Antibody recognition of Legionella RlpA

The target was the Legionella endolytic peptidoglycan transglycosylase RlpA (residues unprefixed): MRIAIKTMHCFVITGLLLSLTACMKTKHQAHEPASYKVRGKVYTPLRSAKGYKARGLATFYGKRFHHRKTSNGERYNMYSMTAAHPTLPFNTRLRVRNLKNGRTVVVRINDRGPFYSTRLIDLSYAAASRLGITSSSMVEIQALS

The starting antibody Fv (heavy chain H: and light chain L:, each numbered sequentially) was: VH: QVQLVQSGAEVKKPGSSVKVSCKASGGSISDIDVSWVRQAPGQGLEWMGWIVPKLDFTNYAQKFQGRVIITADESSNTAYMELNSLKSEDTAVYYCAKESIKPLSDDDDDDTEYTVIWGQGTMVTVSS VL: DIVLTQTPLSLPVSLGDQASISCRSSQSLVDDDGETWLHWYLQKPGQSPKLLIYKVSNRASGVPDRFSGSGSGTDFTLKISRVEAEDLGVYFCSQLGYYDGWTFGAGTKLELK

Predicted structure:
Amino acid sequence: MRIAIKTMHCFVITGLLLSLTACMKTKHQAHEPASYKVRGKVYTPLRSAKGYKARGLATFYGKRFHHRKTSNGERYNMYSMTAAHPTLPFNTRLRVRNLKNGRTVVVRINDRGPFYSTRLIDLSYAAASRLGITSSSMVEIQALS
Amino acid sequence: QVQLVQSGAEVKKPGSSVKVSCKASGGSISDIDVSWVRQAPGQGLEWMGWIVPKLDFTNYAQKFQGRVIITADESSNTAYMELNSLKSEDTAVYYCAKESIKPLSDDDDDDTEYTVIWGQGTMVTVSS
Amino acid sequence: DIVLTQTPLSLPVSLGDQASISCRSSQSLVDDDGETWLHWYLQKPGQSPKLLIYKVSNRASGVPDRFSGSGSGTDFTLKISRVEAEDLGVYFCSQLGYYDGWTFGAGTKLELK
Repeated sequence: MRIAIKTMHCFVITGLLLSLTACMKTKHQAHEPASYKVRGKVYTPLRSAKGYKARGLATFYGKRFHHRKTSNGERYNMYSMTAAHPTLPFNTRLRVRNLKNGRTVVVRINDRGPFYSTRLIDLSYAAASRLGITSSSMVEIQALS
Repeated sequence: QVQLVQSGAEVKKPGSSVKVSCKASGGSISDIDVSWVRQAPGQGLEWMGWIVPKLDFTNYAQKFQGRVIITADESSNTAYMELNSLKSEDTAVYYCAKESIKPLSDDDDDDTEYTVIWGQGTMVTVSS
Repeated sequence: DIVLTQTPLSLPVSLGDQASISCRSSQSLVDDDGETWLHWYLQKPGQSPKLLIYKVSNRASGVPDRFSGSGSGTDFTLKISRVEAEDLGVYFCSQLGYYDGWTFGAGTKLELK
């Protein structure tokens, strides 16, 4: 099974100099999510996660991905409650329910993927561990605001 | 700069169990993942399993599923590997090891450095 | 289930020779990002294994540049441009499984003729 962590710089709109005095340094602020392409397939990020709910197959990042850059400019931390989704806005909070055992967690989207696949979401190692996912499982994801 | 120091050699009878310790120094056991690997005399290396203490998560190689128990104890800063129902073919040197994956640069591409720290090994001899 | 097959199992050399050790994987080791987590270790008698090469071609810290790794997909090679006495021992290829398991080749013993 292959899980892709794609660090893809499609289009990052930078250069607007505004006072950024908050503790959140180096965050990229895009005016509007641009469509992006991975191996010929186009993905269009959603403008909002409001009301988003879906079911599908979840997998997770293995240890090999620890500290690799994520698509939103962070580094993947296997101990953090994060996930990858091809189109949900970055920083969306999701409730993830493992449909096999009913366990739930909350994750934050900080990466893109999975790509060119029927998989719904790639979870962090920590999130998968808490859900009891050892390779893959059907899940339900639901945006929390 | 974590170092791993293992318990001493053991001689065991078939059907018994062995519990090998792996004490971390220079860092907390809760901040590392520990793999266990064994090597029979004159043979290659076999991965047995690992533990992620921070997540209370273990994963075992299929060959050892049901016979191996890997644990960690934060208060003693020590990981353990217990192998049950010993047979003569379990005679081997048992190693604990810690992987480390670090970015090569904060601002560079998505490249990482991989390192592995090994314990000194523990000889376990199973004989009648 | 990935199997790593090393050839040869024994490689007799004279000091100063070039040496080449092969590792073949039963499946492609290239992930979707194009990375391959195939490594090489040297184990000297009575010692723990020591990492020489990680991710196909990257030398670990302190490893002399006479060691080089190459390959892709299923076929990988470790080369030593001029064998020194300190290079003698058993060489293992290894890979980190997607879900954390480690797989090792059977080893290649580099020894004097």

All structures and outcomes here were predicted by computation, and none came from an assay.

1. The first round tried H:p.Ile101Leu/L:p.Val30Leu. H:Ile101, in CDR-H3, lay against Lys63, Arg64 and His66, while L:Val30 had no lasting target contact. With these swaps, predicted binding was comparable, and the starting design remained the incumbent. H:Leu101 kept Arg64 and made a backbone hydrogen bond to His67, apparently an even trade.

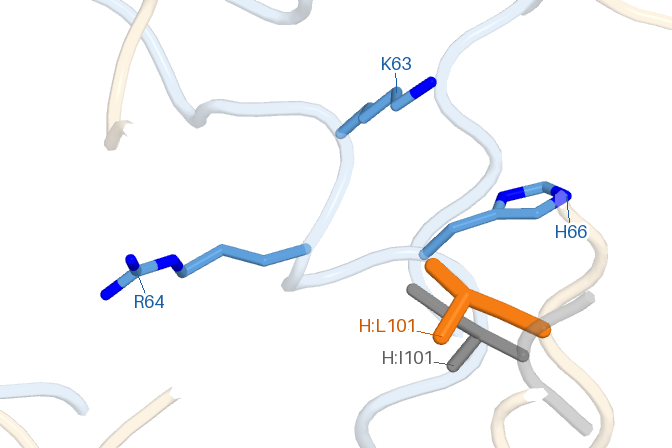
H:p.Ile101Leu beside Lys63, Arg64 and His66, with the old side chain gray, the new one orange and target residues blue. The close-ups each come from a single predicted structure, whose polar contacts are dashed; the text goes by what most predictions agree on, which may be fewer bonds.

2. Next came H:p.Asp108Tyr/H:p.Asp110Leu/L:p.Asp31Trp/L:p.Gly97Glu. H:Asp110 formed a salt bridge with Arg68 and bonded to the Lys69 backbone, and L:Asp31 paired with Arg64. H:Asp108 grazed Lys69, and L:Gly97 grazed Arg64. The predicted interaction suffered greatly, and no reliable pose emerged. Replacing carboxylates with bulky neutral groups plausibly suited this basic surface poorly.

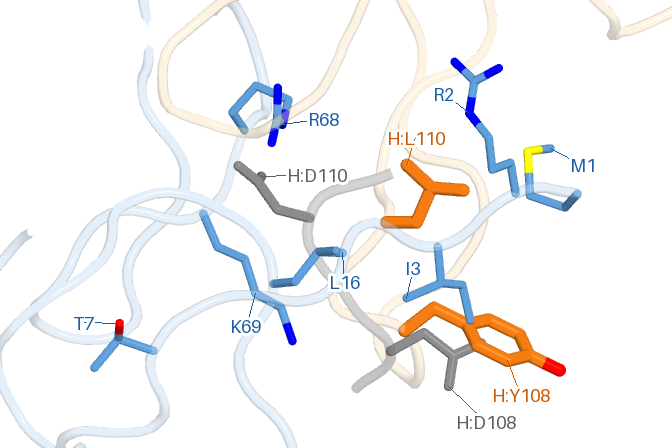
H:p.Asp110Leu and H:p.Asp108Tyr near Arg68 and Lys69.

3. In H:p.Pro103Leu/L:p.Val30Leu, the CDR-H3 proline had rested on the strand residues His67 and Arg75, and the valine lay off the interface. The pair was likely an improvement and became the incumbent. H:Leu103 kept both neighbors, and H:Asp106 and H:Asp110 gained salt bridges to Arg75, though other loop contacts lapsed. Removing the rigid proline may have let the loop resettle.

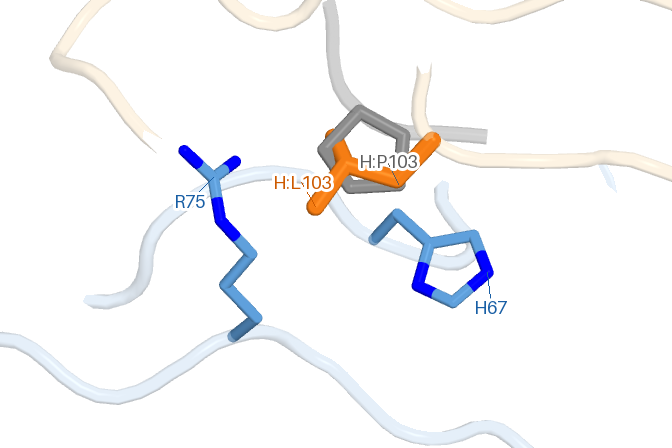
H:p.Pro103Leu with His67 and Arg75.

4. H:p.Asp33His/H:p.Lys54Arg altered CDR-H1 and CDR-H2. H:Asp33 had paired with Lys63 and hydrogen-bonded to Tyr79, which H:Lys54 also touched. With both made, computed binding was far poorer, and the pose was uncertain. A lost salt bridge or a bulkier cation beside Tyr79 might have been responsible, but the swaps were not separated.

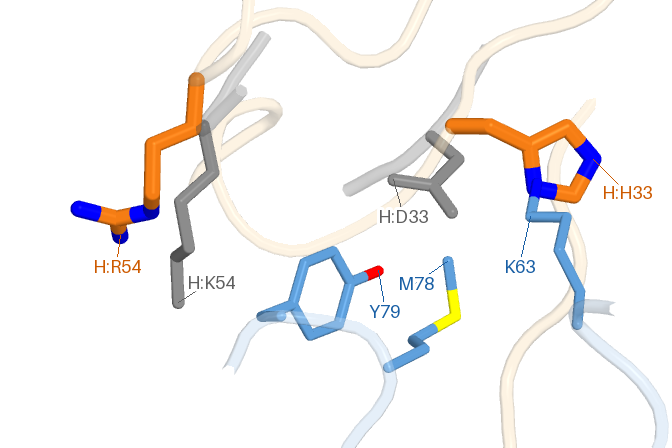
H:p.Asp33His/H:p.Lys54Arg laid onto the earlier pose, near Lys63, Met78 and Tyr79.

5. H:p.Asp110Asn/L:p.Trp37Gln replaced an aspartate that engaged Arg2, Arg68, Lys69 and Arg75, and a framework tryptophan lying against Arg64. The modelled interaction was essentially unaffected, and the incumbent stayed. H:Asn110 only brushed Arg68, while L:Gln37 still met Arg64. Neither that charge nor that ring appeared essential.

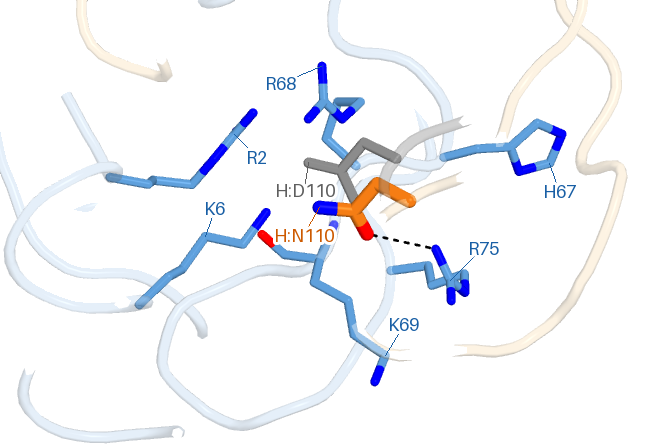
H:p.Asp110Asn among Arg2, Arg68, Lys69 and Arg75.

6. This round combined H:p.Phe57Leu/H:p.Ser105Gly/L:p.Asp33Glu/L:p.Tyr99Leu. H:Phe57, in CDR-H2, lay on the helical Tyr125 and Ser129, and L:Tyr99, in CDR-L3, on Phe60 and Ser135. L:Asp33 paired with Arg68, and H:Ser105 skimmed Arg75. The set was likely a major setback, and the variant could not be placed with confidence. Loss of flat aromatic packing surfaces was a plausible cause.

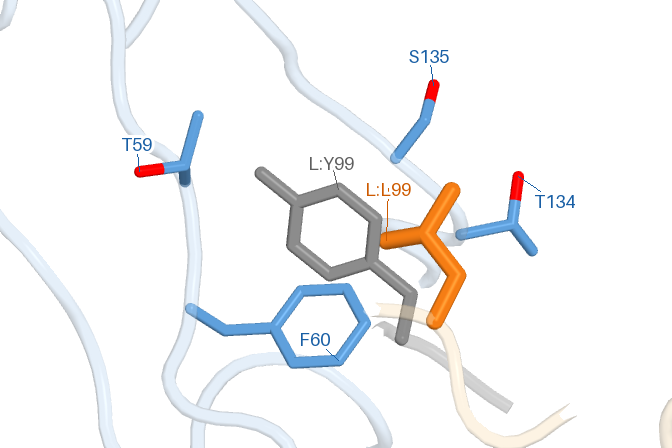
L:p.Tyr99Leu beside Phe60 and Ser135.

7. H:p.Asp33His/L:p.Tyr99Phe/L:p.Gly101Ile revisited the aspartate facing Lys63 and Tyr79 and the tyrosine on Phe60 and Ser135, and changed a glycine without steady contacts. With these swaps, predicted binding was far better, and all were carried forward. H:His33 packed against Lys63 and hydrogen-bonded to Tyr125, L:Phe99 kept the tyrosine's partners, and L:Ile101 stayed off the target. Nearby, H:Ile32 and H:Val52 reached Met78, and the H:Leu55 backbone bonded to Ser129. No swap could be credited alone, but histidine evidently could fit, which shifted suspicion in round 4 toward H:Arg54.

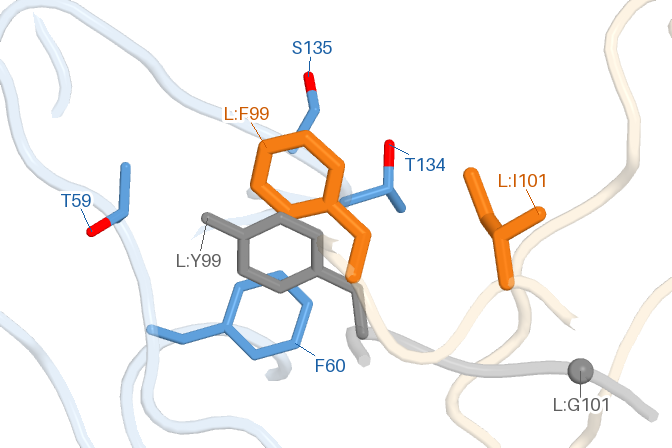
L:p.Tyr99Phe and L:p.Gly101Ile, with Phe60 and Ser135.

8. H:p.Asp31Val/H:p.Leu55Asp/L:p.Glu35Arg followed. H:Asp31 scarcely met Tyr79, H:Leu55 covered Tyr79, Tyr125, Ala126 and Ser129, and L:Glu35 formed a salt bridge with Arg68. The computed interaction suffered severely. H:Val31 remained marginal, H:Asp55 bonded to Ser129 but left the tyrosines, and L:Arg35 put positive charge beside Arg68. Repulsion and lost nonpolar packing probably both contributed.

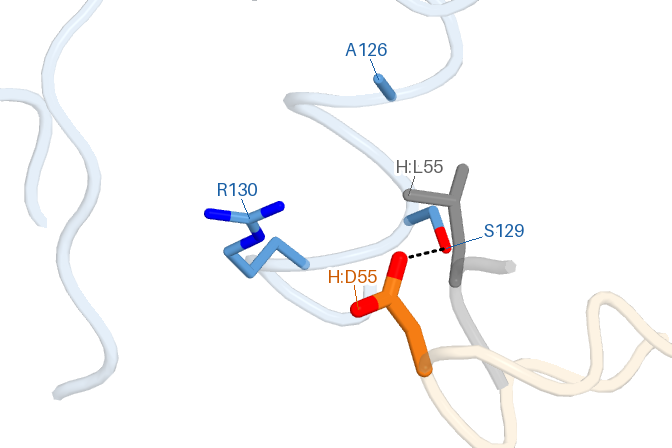
H:p.Leu55Asp near Ala126, Ser129 and Arg130, with the old binder laid onto the new pose.

9. H:p.Asp31Tyr/L:p.Trp37Phe changed the aspartate at the edge of Tyr79 and the tryptophan on Arg64. The pair was likely a large setback and gave no dependable pose. The old contacts did not explain this, although the earlier tolerance of L:Gln37 hinted that H:Tyr31 was the problem.

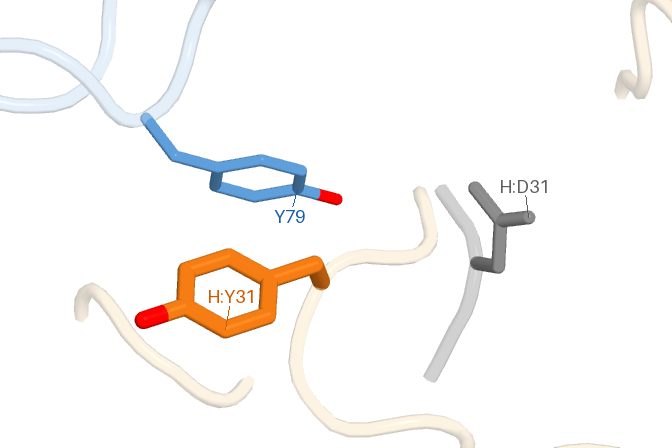
H:p.Asp31Tyr beside Tyr79, laid onto the earlier pose.

10. The next swaps were H:p.Phe57Gly/H:p.Asp109Leu/H:p.Asp110Gly/L:p.Leu96Thr. H:Phe57 by then touched Tyr125, Ala128, Ser129, Ile133 and Thr134. H:Asp109 grazed Arg75, H:Asp110 met Arg68 and Lys69, and L:Leu96 met Lys63 and Arg64. With these made, binding was expected to be poorer. Each replacement made only glancing contact, and H:Leu55 lost Ser129. Vacating the site of the phenyl ring was a likely contributor.

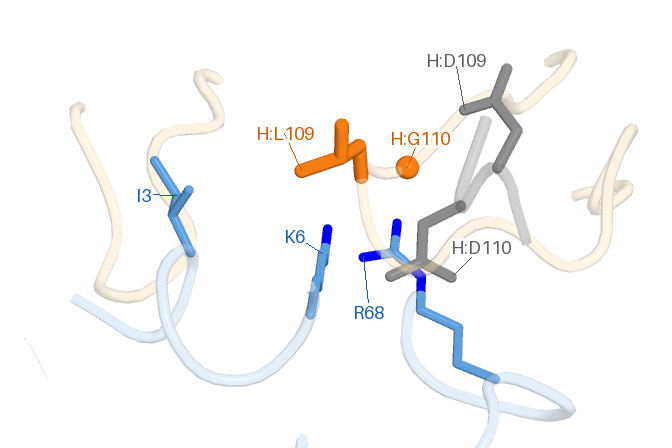
H:p.Asp109Leu and H:p.Asp110Gly near Ile3, Lys6 and Arg68, with the old binder laid onto the new pose.

11. H:p.Phe57Val/L:p.Phe99Tyr exchanged the ring lodged between Tyr125 and Ile133 and the ring on Phe60 and Ser135. The predicted interaction suffered heavily. L:Tyr99 kept its packing and added a hydrogen bond to the Ser135 backbone, whereas H:Val57 hardly reached Ser129, and H:Leu55 again lost that residue. Valine was probably too short, though the restored hydroxyl might also have carried a cost.

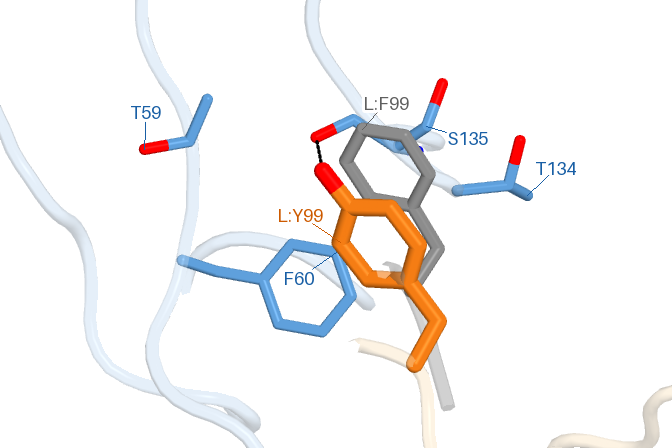
L:p.Phe99Tyr with Phe60, Thr134 and Ser135.

12. H:p.Val52Ile/H:p.Leu103Gln modified a valine against Met78 and Tyr125 and the leucine against His67 and Arg75. It was likely a wash and was not adopted. H:Ile52 kept the same partners, while H:Gln103 loosened its hold and the pose shifted. New contacts, including a salt bridge from L:Asp32 to Arg119, may have offset the losses.

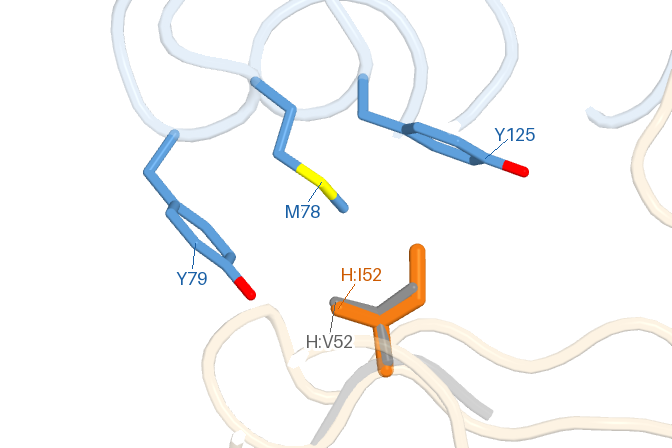
H:p.Val52Ile with Met78, Tyr79 and Tyr125.

13. In H:p.Lys54Leu/H:p.Asp109Glu/H:p.Asp110Val, the original residues had respectively lain on Tyr79, brushed Arg75, and engaged Arg68 and Lys69. With these swaps, modelled binding was poorer. The antibody took a different pose, with H:Leu54 on Val38 and Phe115, H:Val110 on Lys63, His66 and Met78, and H:Glu109 free. The added nonpolar groups may have encouraged a less favorable arrangement.

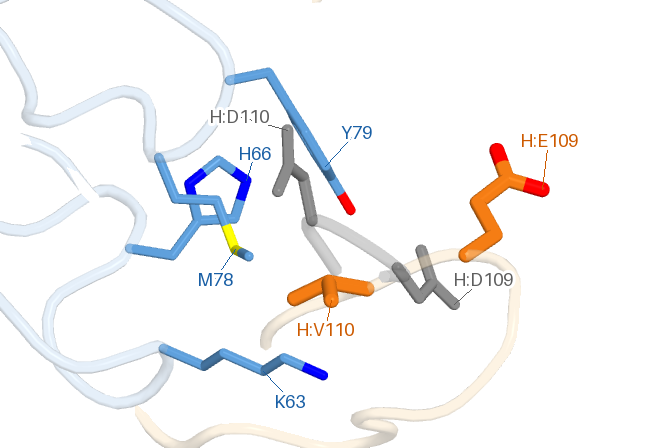
H:p.Asp110Val and H:p.Asp109Glu near Lys63, His66 and Met78, with the old binder laid onto the new pose.

14. This round tried H:p.Ile32Phe/H:p.Ile101Leu/L:p.Glu35Asp/L:p.Leu96Val. H:Ile32 touched Met78, H:Ile101 met Lys63 and His67, L:Glu35 paired with Arg68, and L:Leu96 met Lys63 and Arg64. The predicted interaction benefited, and the variant became the incumbent. H:Phe32 spanned Lys63, His66 and Met78, with a backbone bond to Tyr79, and H:Leu101 packed on His66 and His67. L:Asp35 kept the salt bridge and added a backbone bond to Arg64, while L:Val96 preserved the leucine's contacts. Broader aromatic packing with charge pairing intact could explain the gain, though no swap was isolated.

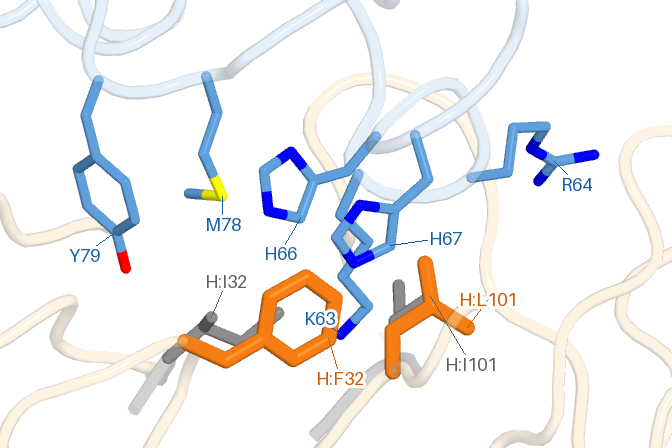
H:p.Ile32Phe and H:p.Ile101Leu among Lys63, His66, His67 and Met78.

15. H:p.Asp110Gln/L:p.Trp37Ala replaced the aspartate engaging Arg68, Lys69 and Arg75 and the tryptophan on Lys63 and Arg64. The pair was likely a wash, so the incumbent stood. H:Gln110 retained only Arg68, L:Ala37 made no steady contact, and H:Leu101 picked up Arg64. As in round 5, these positions seemed to contribute less than their contacts suggested.

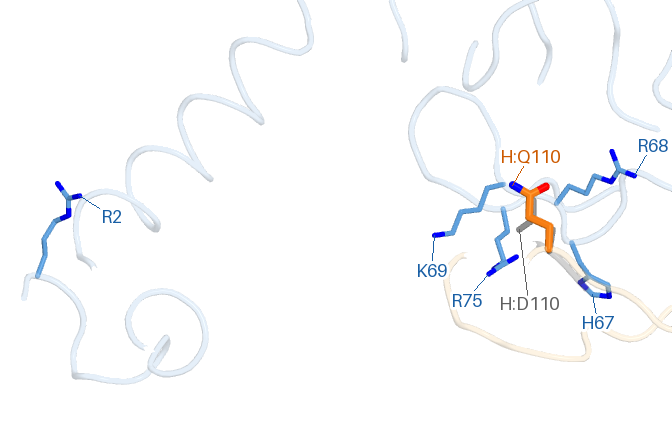
H:p.Asp110Gln near Arg68, Lys69 and Arg75.

The best design overall came from round 14 and also carried the swaps of rounds 3 and 7. Its modelled interface was confident, and its predicted binding was far better than at the start.

Its sequence was: VH: QVQLVQSGAEVKKPGSSVKVSCKASGGSISDFHVSWVRQAPGQGLEWMGWIVPKLDFTNYAQKFQGRVIITADESSNTAYMELNSLKSEDTAVYYCAKESLKLLSDDDDDDTEYTVIWGQGTMVTVSS VL: DIVLTQTPLSLPVSLGDQASISCRSSQSLLDDDGDTWLHWYLQKPGQSPKLLIYKVSNRASGVPDRFSGSGSGTDFTLKISRVEAEDLGVYFCSQVGYFDIWTFGAGTKLELK

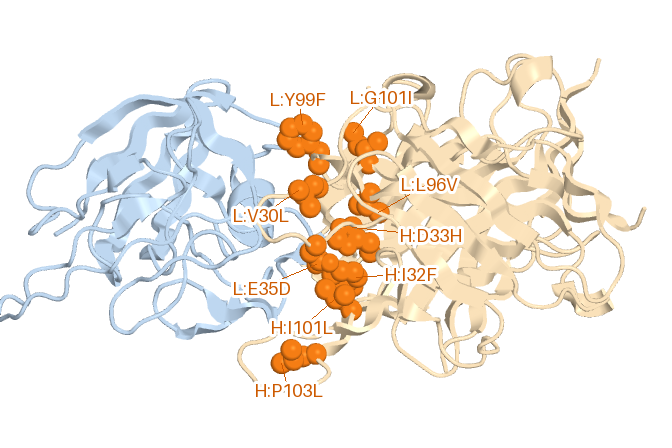
The final complex, with the target pale blue, the binder pale orange and side chains that differ from the start as orange spheres.

The predictions favored aromatic and aliphatic packing on the target's uncharged patches. H:Phe57 lay between Tyr125 and Ile133, and every variant with a smaller residue there fared worse. H:Leu55 and H:Val52 covered Tyr79 and Tyr125, H:Phe32 and H:His33 flanked Lys63, and L:Phe99 met Phe60. Leucines at H:101 and H:103 lay along His67.

For the basic surface, the predictions favored carboxylates: H:Glu99 for Lys63, L:Asp31 for Arg64, L:Asp33 and L:Asp35 for Arg68, and H:Asp106 for Arg75. H:110 tolerated neutral amides, and L:37 could be much smaller.

The changes to avoid, all judged from combined swaps, were shrinking H:57, charging H:55, placing a cation opposite Arg68, removing several acids together, putting nonpolar or aromatic residues at H:31, and putting leucine, valine or glycine at H:110. The predictions also favored leaving H:Lys54 in place against Tyr79.